# Reshaping a minibinder against a bacterial GCN5 N-acetyltransferase

The starting design is an 81-residue minibinder that rests its second and third helices against a bacterial GCN5 N-acetyltransferase. All structures and binding changes here are computed by a model that judges predicted interfaces, and none is measured.

Target: MEVKLRRAAEKDAEQLAEIYNYSIQHERNATFETELRTAEDRRFWIRNQHKRHPIIVAECEGRILGWASSSPYRTRSCYDGIGEFSIYVHKPFRGKGIGKRLLNELIEECRRIGHWKLLSRIFDFNHESRELCKRCGFREVGIYEKHGQLDGRWIDCVIVEKLLISVD

Starting binder: MSDKTLATILKIAFTTIVLPDIPAIKKYFPSDEEKKLRERLLKIHKNALEMAATLKTSEQVEDLMKAYFRMMKEYLDKQND

A model of the two together, with the target as the first chain:
């Protein structure tokens, strides 16, 4: 399987929505969001992609296998080099190293852009995502207990981070 | 009412009532400190206008309007500490 990593294009919108909506409808393990996304929503999101906050897709012969994205952590200038990331690998393509390739590409692009840190909040029971982050060199900083609710249940969130610069 | 007519009405409402005038963004956020906010708002609004112009169904216009409000809400949420 020849997998290509590239920036998302508007032609990807339908497949990105499908992958995201599958996670919301059937897994409920990656986001507190419950509202499905349409192709127009994803197209608008892609069109508004900032150079400093890329959306990267993994593609094989026109099929989108997964995506990784960065967004601003906070808007205050003191946090400008911190990206908050998300990563979604379509269920049939998990366990094939695609997640690691996506996250490593996002790391390298964000490093080139000048970010000094990537971070995310991961549901504590999403062991696949936690292990993926560890394999990509993230450390688990700690746990926000009862950080939010989904389907009437409290969810703990693990905070992960990776420094992209050398600290001396 | 036909779907084409509804789509046109929704486009007019979205582009004239909901989306602020691009010159108004420059007027209300003129400072150097507000430059990044102003540029981001102008980009989002320009993209919304461009997409709205190409949409043909009321469902597509409604989806774009929801996407715009979701994006603005997410941006505002990141303003808070």
């Amino acid at each position: 399987m020849e997998v290509k990593l590239r920036r998302a294009a508007e032609k990807d919108a339908e497949q990105l929505a499908e992958i995201y909506n599958y996670s919301i409808q059937h897994e409920r393990n990656a986001t507190f969001e419950t509202e499905l996304r349409t192709a127009e929503d994803r197209r608008f999101w892609i069109r508004n992609q900032h150079k400093r906050h890329p959306i990267i897709v993994a593609e094989c012969e026109g099929r989108i296998l997964g995506w990784a994205s960065s967004s601003p952590y906070r808007t205050r200038s003191c946090y400008d080099g911190i990206g908050e990331f998300s990563i979604y690998v379509h269920k049939p393509f998990r366990g094939k190293g695609i997640g690691k390739r996506l996250l490593n590409e996002l790391i390298e692009e964000c490093r080139r852009i000048g970010h000094w840190k990537l971070l995310s909040r991961i549901f504590d029971f999403n062991h696949e995502s936690r292990e993926l982050c560890k394999r990509c060199g993230f450390r688990e900083v700690g746990i926000y207990e009862k950080h939010g609710q989904l389907d009437g249940r409290w969810i703990d969130c693990v905070i992960v981070e990776k420094l992209l610069i050398s600290v001396d | 009412m036909s779907d084409k007519t509804l789509a046109t009405i929704l486009k007019i409402a979205f582009t004239t009532i909901v989306l602020p005038d691009i010159p108004a963004i420059k007027k209300y956020f003129p400072s150097d400190e507000e430059k990044k906010l102003r540029e981001r708002l102008l980009k989002i609004h320009k993209n919304a206008l461009e997409m709205a112009a190409t949409l043909k169904t009321s469902e597509q216009v409604e989806d774009l309007m929801k996407a715009y409000f979701r994006m603005m809400k997410e941006y505002l949420d990141k303003q808070n500490d």

At the center, binder residues I44, A48, M51, L64, A67, Y68 and M71 surround the ring of target F44, which projects from a helix. Salt bridges flank this cluster, and the binder's C-terminal end reaches the target loop around T75. Each mutant is made from and compared with the current lead, initially the starting design. Substitutions are always in the binder, and target residues are labeled as such.

## Around target F44 and R47

The first mutant, M51F, replaces a helix 2 methionine that lies against target R43, F44 and R47. Computed binding goes down. The phenylalanine keeps those neighbors, but I44 loses its contact with target F44 and N47 its hydrogen bond to the backbone of target R47. Although K36 and R40 gain some packing, the rigid ring probably fits less well than a flexible chain.

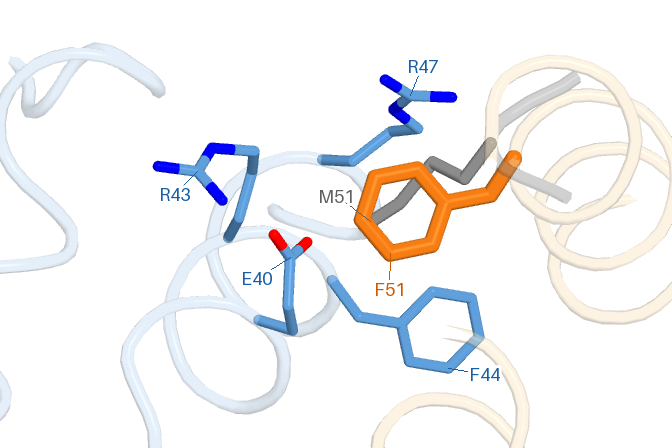
M51F, with the old side chain in gray, the new one in orange, and target E40, R43, F44 and R47 in blue. In every panel, a dashed line is a polar contact in that particular model; the text counts only contacts that most of the models share.

I44A+Y75R shortens a helix 2 residue touching target F44 and puts a charge on a helix 3 position touching target T75. The mutant is expected to be a far weaker binder. The model cannot place it reliably. Lost hydrophobic contact is a plausible cause, though either substitution could be responsible.

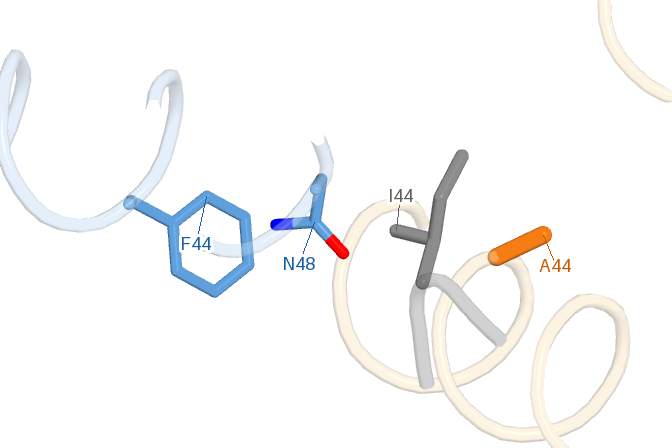
I44A beside target F44 and N48.

In helix 3, L64I+A67R alters two residues that contact target F44, with A67 also meeting target D41. Predicted affinity decreases sharply, and no dependable binding mode emerges. Arginine might pair with the aspartate, but it may be too large for the space alanine occupies. Its effect cannot be separated from the isoleucine's.

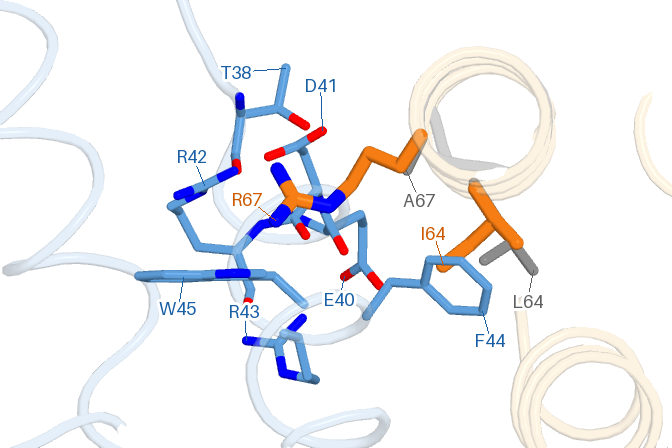
L64I+A67R overlaid on the lead's pose, near target E40, D41, F44 and W45.

E50L puts leucine in place of the helix 2 glutamate that forms a salt bridge with target R47. This is predicted to be severely damaging. The binder's placement becomes uncertain, perhaps because leucine offers the arginine no countercharge.

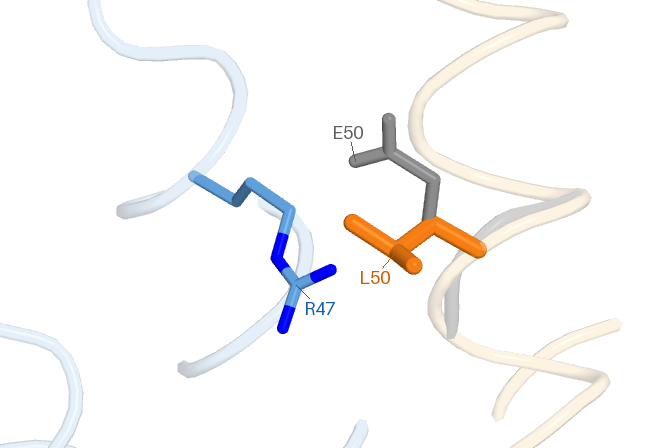
E50L overlaid on the lead's pose, with target R47.

L64Y turns a leucine resting on target F44 into tyrosine. It underperforms badly in silico and yields no trustworthy complex. Aromatic rings can pack well together, but only given room, which this site may lack.

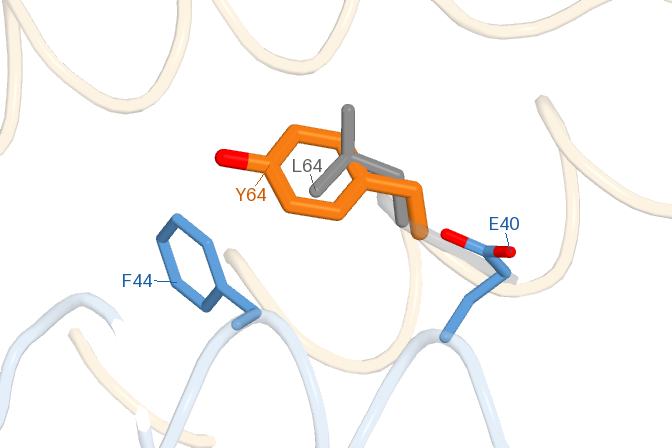
L64Y overlaid on the lead's pose, with target E40 and F44.

I44N exchanges the isoleucine against target F44 for a polar residue of similar size. Computed binding goes down steeply. The asparagine only grazes target F44 and N48. Binder N47 now meets the ring, while R40 loses its hydrogen bond to the backbone of target N48. An amide is probably a poor substitute for hydrocarbon here.

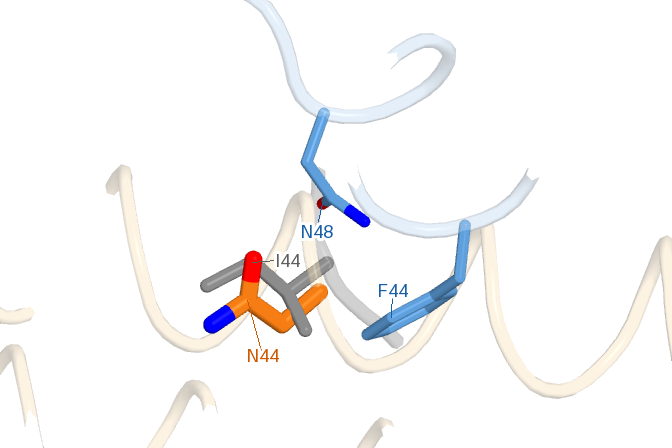
I44N with target F44 and N48.

E50H returns to the glutamate paired with target R47, this time with a polar ring. A much weaker binder is expected, and the model finds no convincing pose. Histidine and leucine both lack the negative charge, which suggests that charge is what this lead needs at position 50.

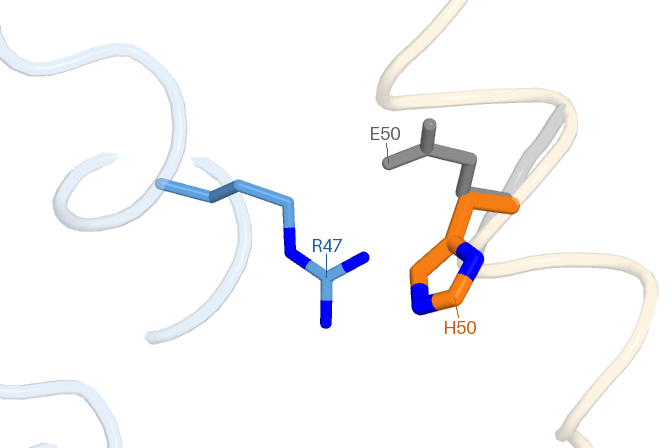
E50H overlaid on the lead's pose, beside target R47.

## Along the target helix, from E40 to N48

K43E+T54E places two glutamates on helix 2, where K43 only brushes target R47 and N48 and T54 has no lasting contact. Predicted affinity increases, and this mutant becomes the current lead. E54 forms a salt bridge with target R47, apparently taking over from E50, while E43 lightly touches target N48 and H50. The new bridge is the likelier explanation, but removing a lysine near the arginine could also help, and neither substitution is tested alone.

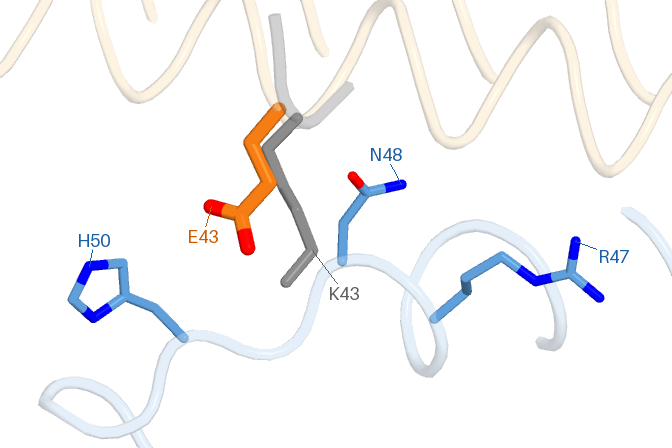
K43E with target R47, N48 and H50.

M51I puts a branched side chain where the current lead's methionine spans target E40, R43, F44 and R47. The mutant underperforms in silico. Isoleucine retains only target F44 and R47, although E50 regains its salt bridge. Methionine's longer reach seems to matter.

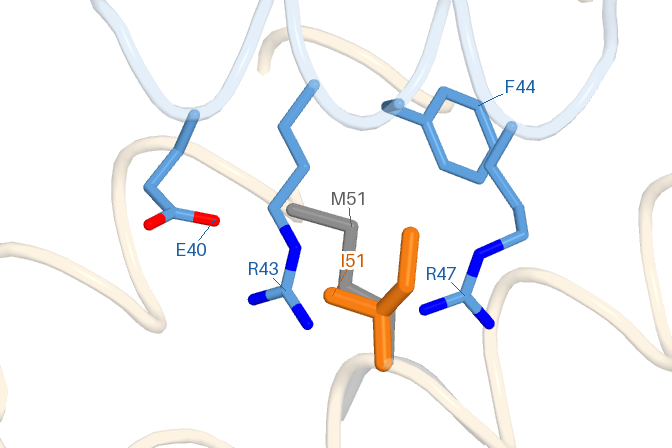
M51I among target E40, R43, F44 and R47.

L55R changes a leucine in the loop after helix 2 that makes marginal contact with target E40. Computed binding goes far down, leaving no reliable pose. The contacts do not explain this, though the leucine may support the binder's own fold.

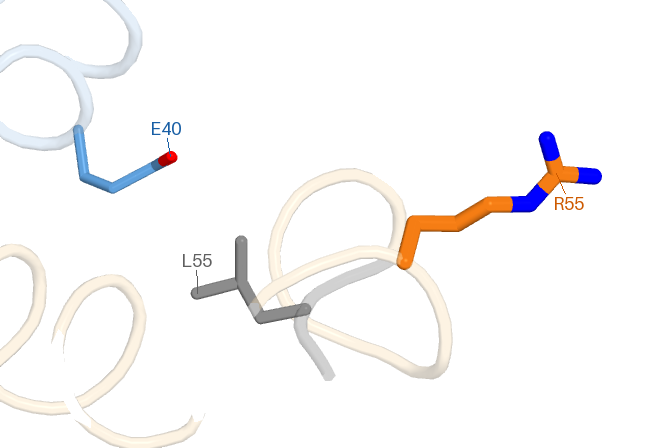
L55R overlaid on the lead's pose, near target E40.

R40L+A67F replaces a helix 2 arginine that now just skims target H50, along with the alanine against target D41 and F44. The pair is predicted to be highly damaging. L40 makes no consistent contact, F67 lies against target F44, W45 and N48, and I44 comes away from target F44. The added ring may disturb the central cluster, in keeping with the earlier mutant containing A67R, but both carry a second substitution.

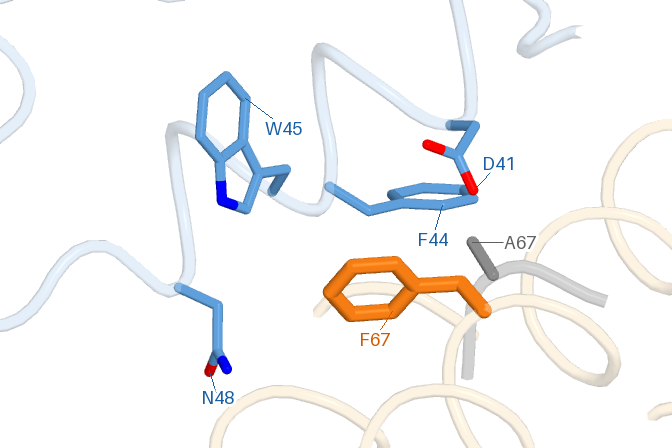
A67F with target D41, F44, W45 and N48.

## The target loop at T75

Q79H, at the end of helix 3, swaps out a glutamine that hydrogen-bonds to target T75. It outperforms the current lead in silico and is carried forward with K43E+T54E. Histidine keeps the hydrogen bond, and binder L37 now also settles against target T75. The less flexible side chain may hold this edge of the interface more snugly.

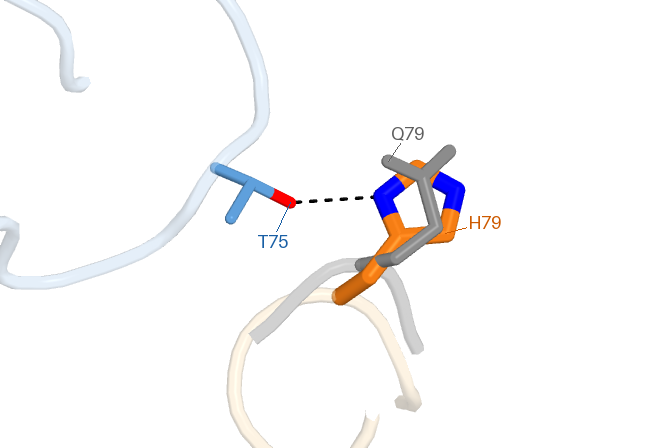
Q79H next to target T75.

## The charged rim

I44L+R70E reshapes the side chain against target F44 and reverses a charge on helix 3. R70 forms salt bridges with target E35 and D41 while lying against the like-charged target R37. Predicted affinity decreases greatly, and the complex cannot be modelled with confidence. Repulsion between E70 and the target's acids is a likely cause, though I44L may contribute.

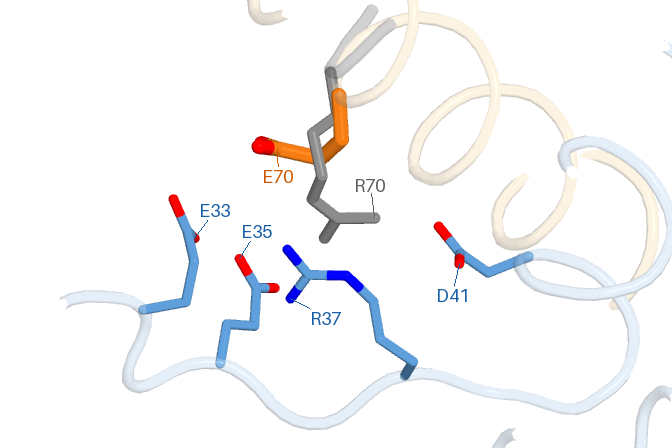
R70E overlaid on the lead's pose, with target E33, E35, R37 and D41.

R70F+H79R replaces the same bridging arginine, plus the histidine bonded to target T75. This mutant is expected to be a weaker binder. F70 trades the salt bridges for packing against target E33 and R37. R79 scarcely reaches target T75, although K78 gains a backbone hydrogen bond to it. The new contacts probably fail to make up for those lost, and either substitution may bear the cost.

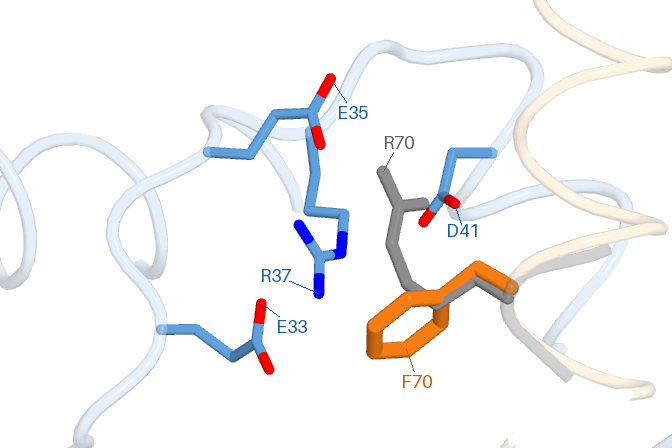
R70F facing target E33, E35, R37 and D41.

Q60R puts a positive charge early in helix 3, where glutamine rests against target E40. Computed binding goes down heavily, with no well-defined pose. A nearby opposite charge does not guarantee a salt bridge, and arginine may simply fit poorly.

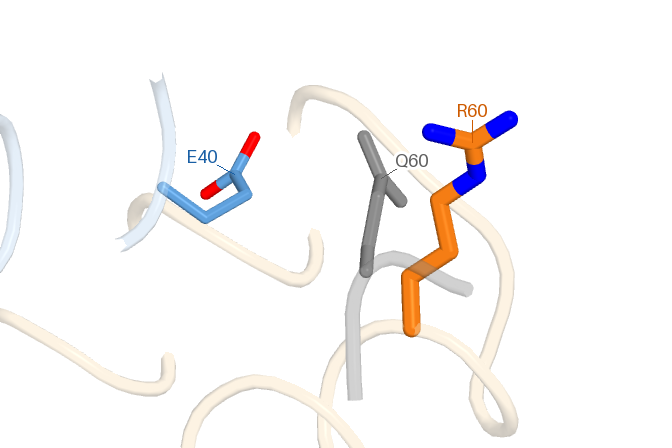
Q60R overlaid on the lead's pose, with target E40.

Q60H tries a more compact residue at the same contact with target E40. It is predicted to be very damaging, and the binder's position is again unresolved. Together, the two results suggest that glutamine's shape or neutral amide suits this spot, though the contacts do not show why.

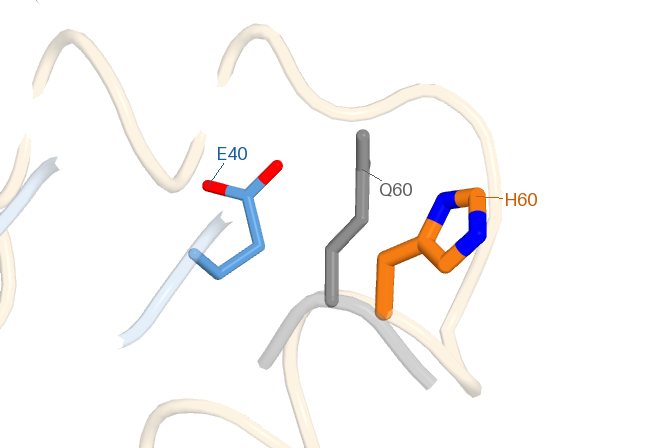
Q60H overlaid on the lead's pose, beside target E40.

E54P installs proline at the end of helix 2, replacing the glutamate paired with target R47. Predicted affinity decreases. Proline makes no stable target contact, and M51 loses touch with target E40. This supports a role for the salt bridge, although proline could also distort the helix end.

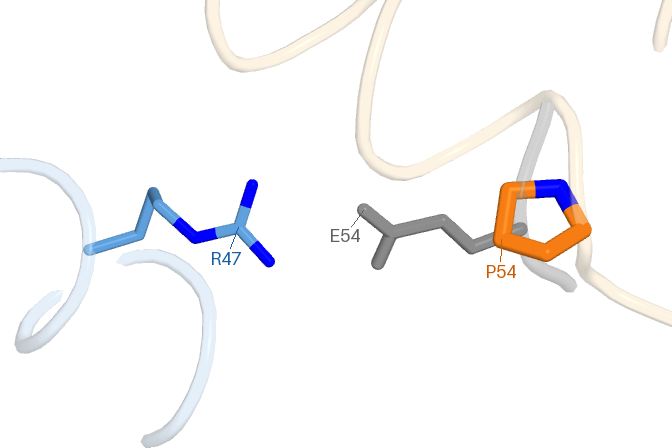
E54P with target R47.

## The interface as a whole

The best design is K43E+T54E+Q79H. Its interface is confidently predicted, and it is expected to be a much stronger binder than the starting design.

Final binder: MSDKTLATILKIAFTTIVLPDIPAIKKYFPSDEEKKLRERLLEIHKNALEMAAELKTSEQVEDLMKAYFRMMKEYLDKHND

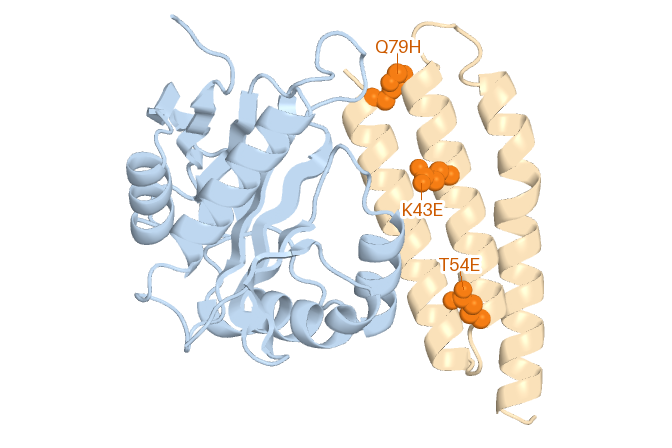
The final complex, with the target in pale blue, the binder in pale orange and the substituted side chains as orange spheres.

The predictions favor a close-fitting hydrophobic cradle for target F44, built from binder I44, A48, M51, L64, A67, Y68 and M71. Among the residues tried, they prefer nonpolar isoleucine at 44, long and flexible methionine at 51, leucine at 64 and probably a small residue at 67.

Around that center, they favor an acidic partner for target R47, supplied by E50 at first and E54 in the final design. They also favor arginine at 70 facing target E35 and D41, glutamine at 60, leucine at 55 and a hydrogen-bonding histidine at 79 for target T75.

They argue against added bulk or polarity around target F44, removing established salt bridges, proline at 54, and introducing arginine merely because an acidic target residue is nearby.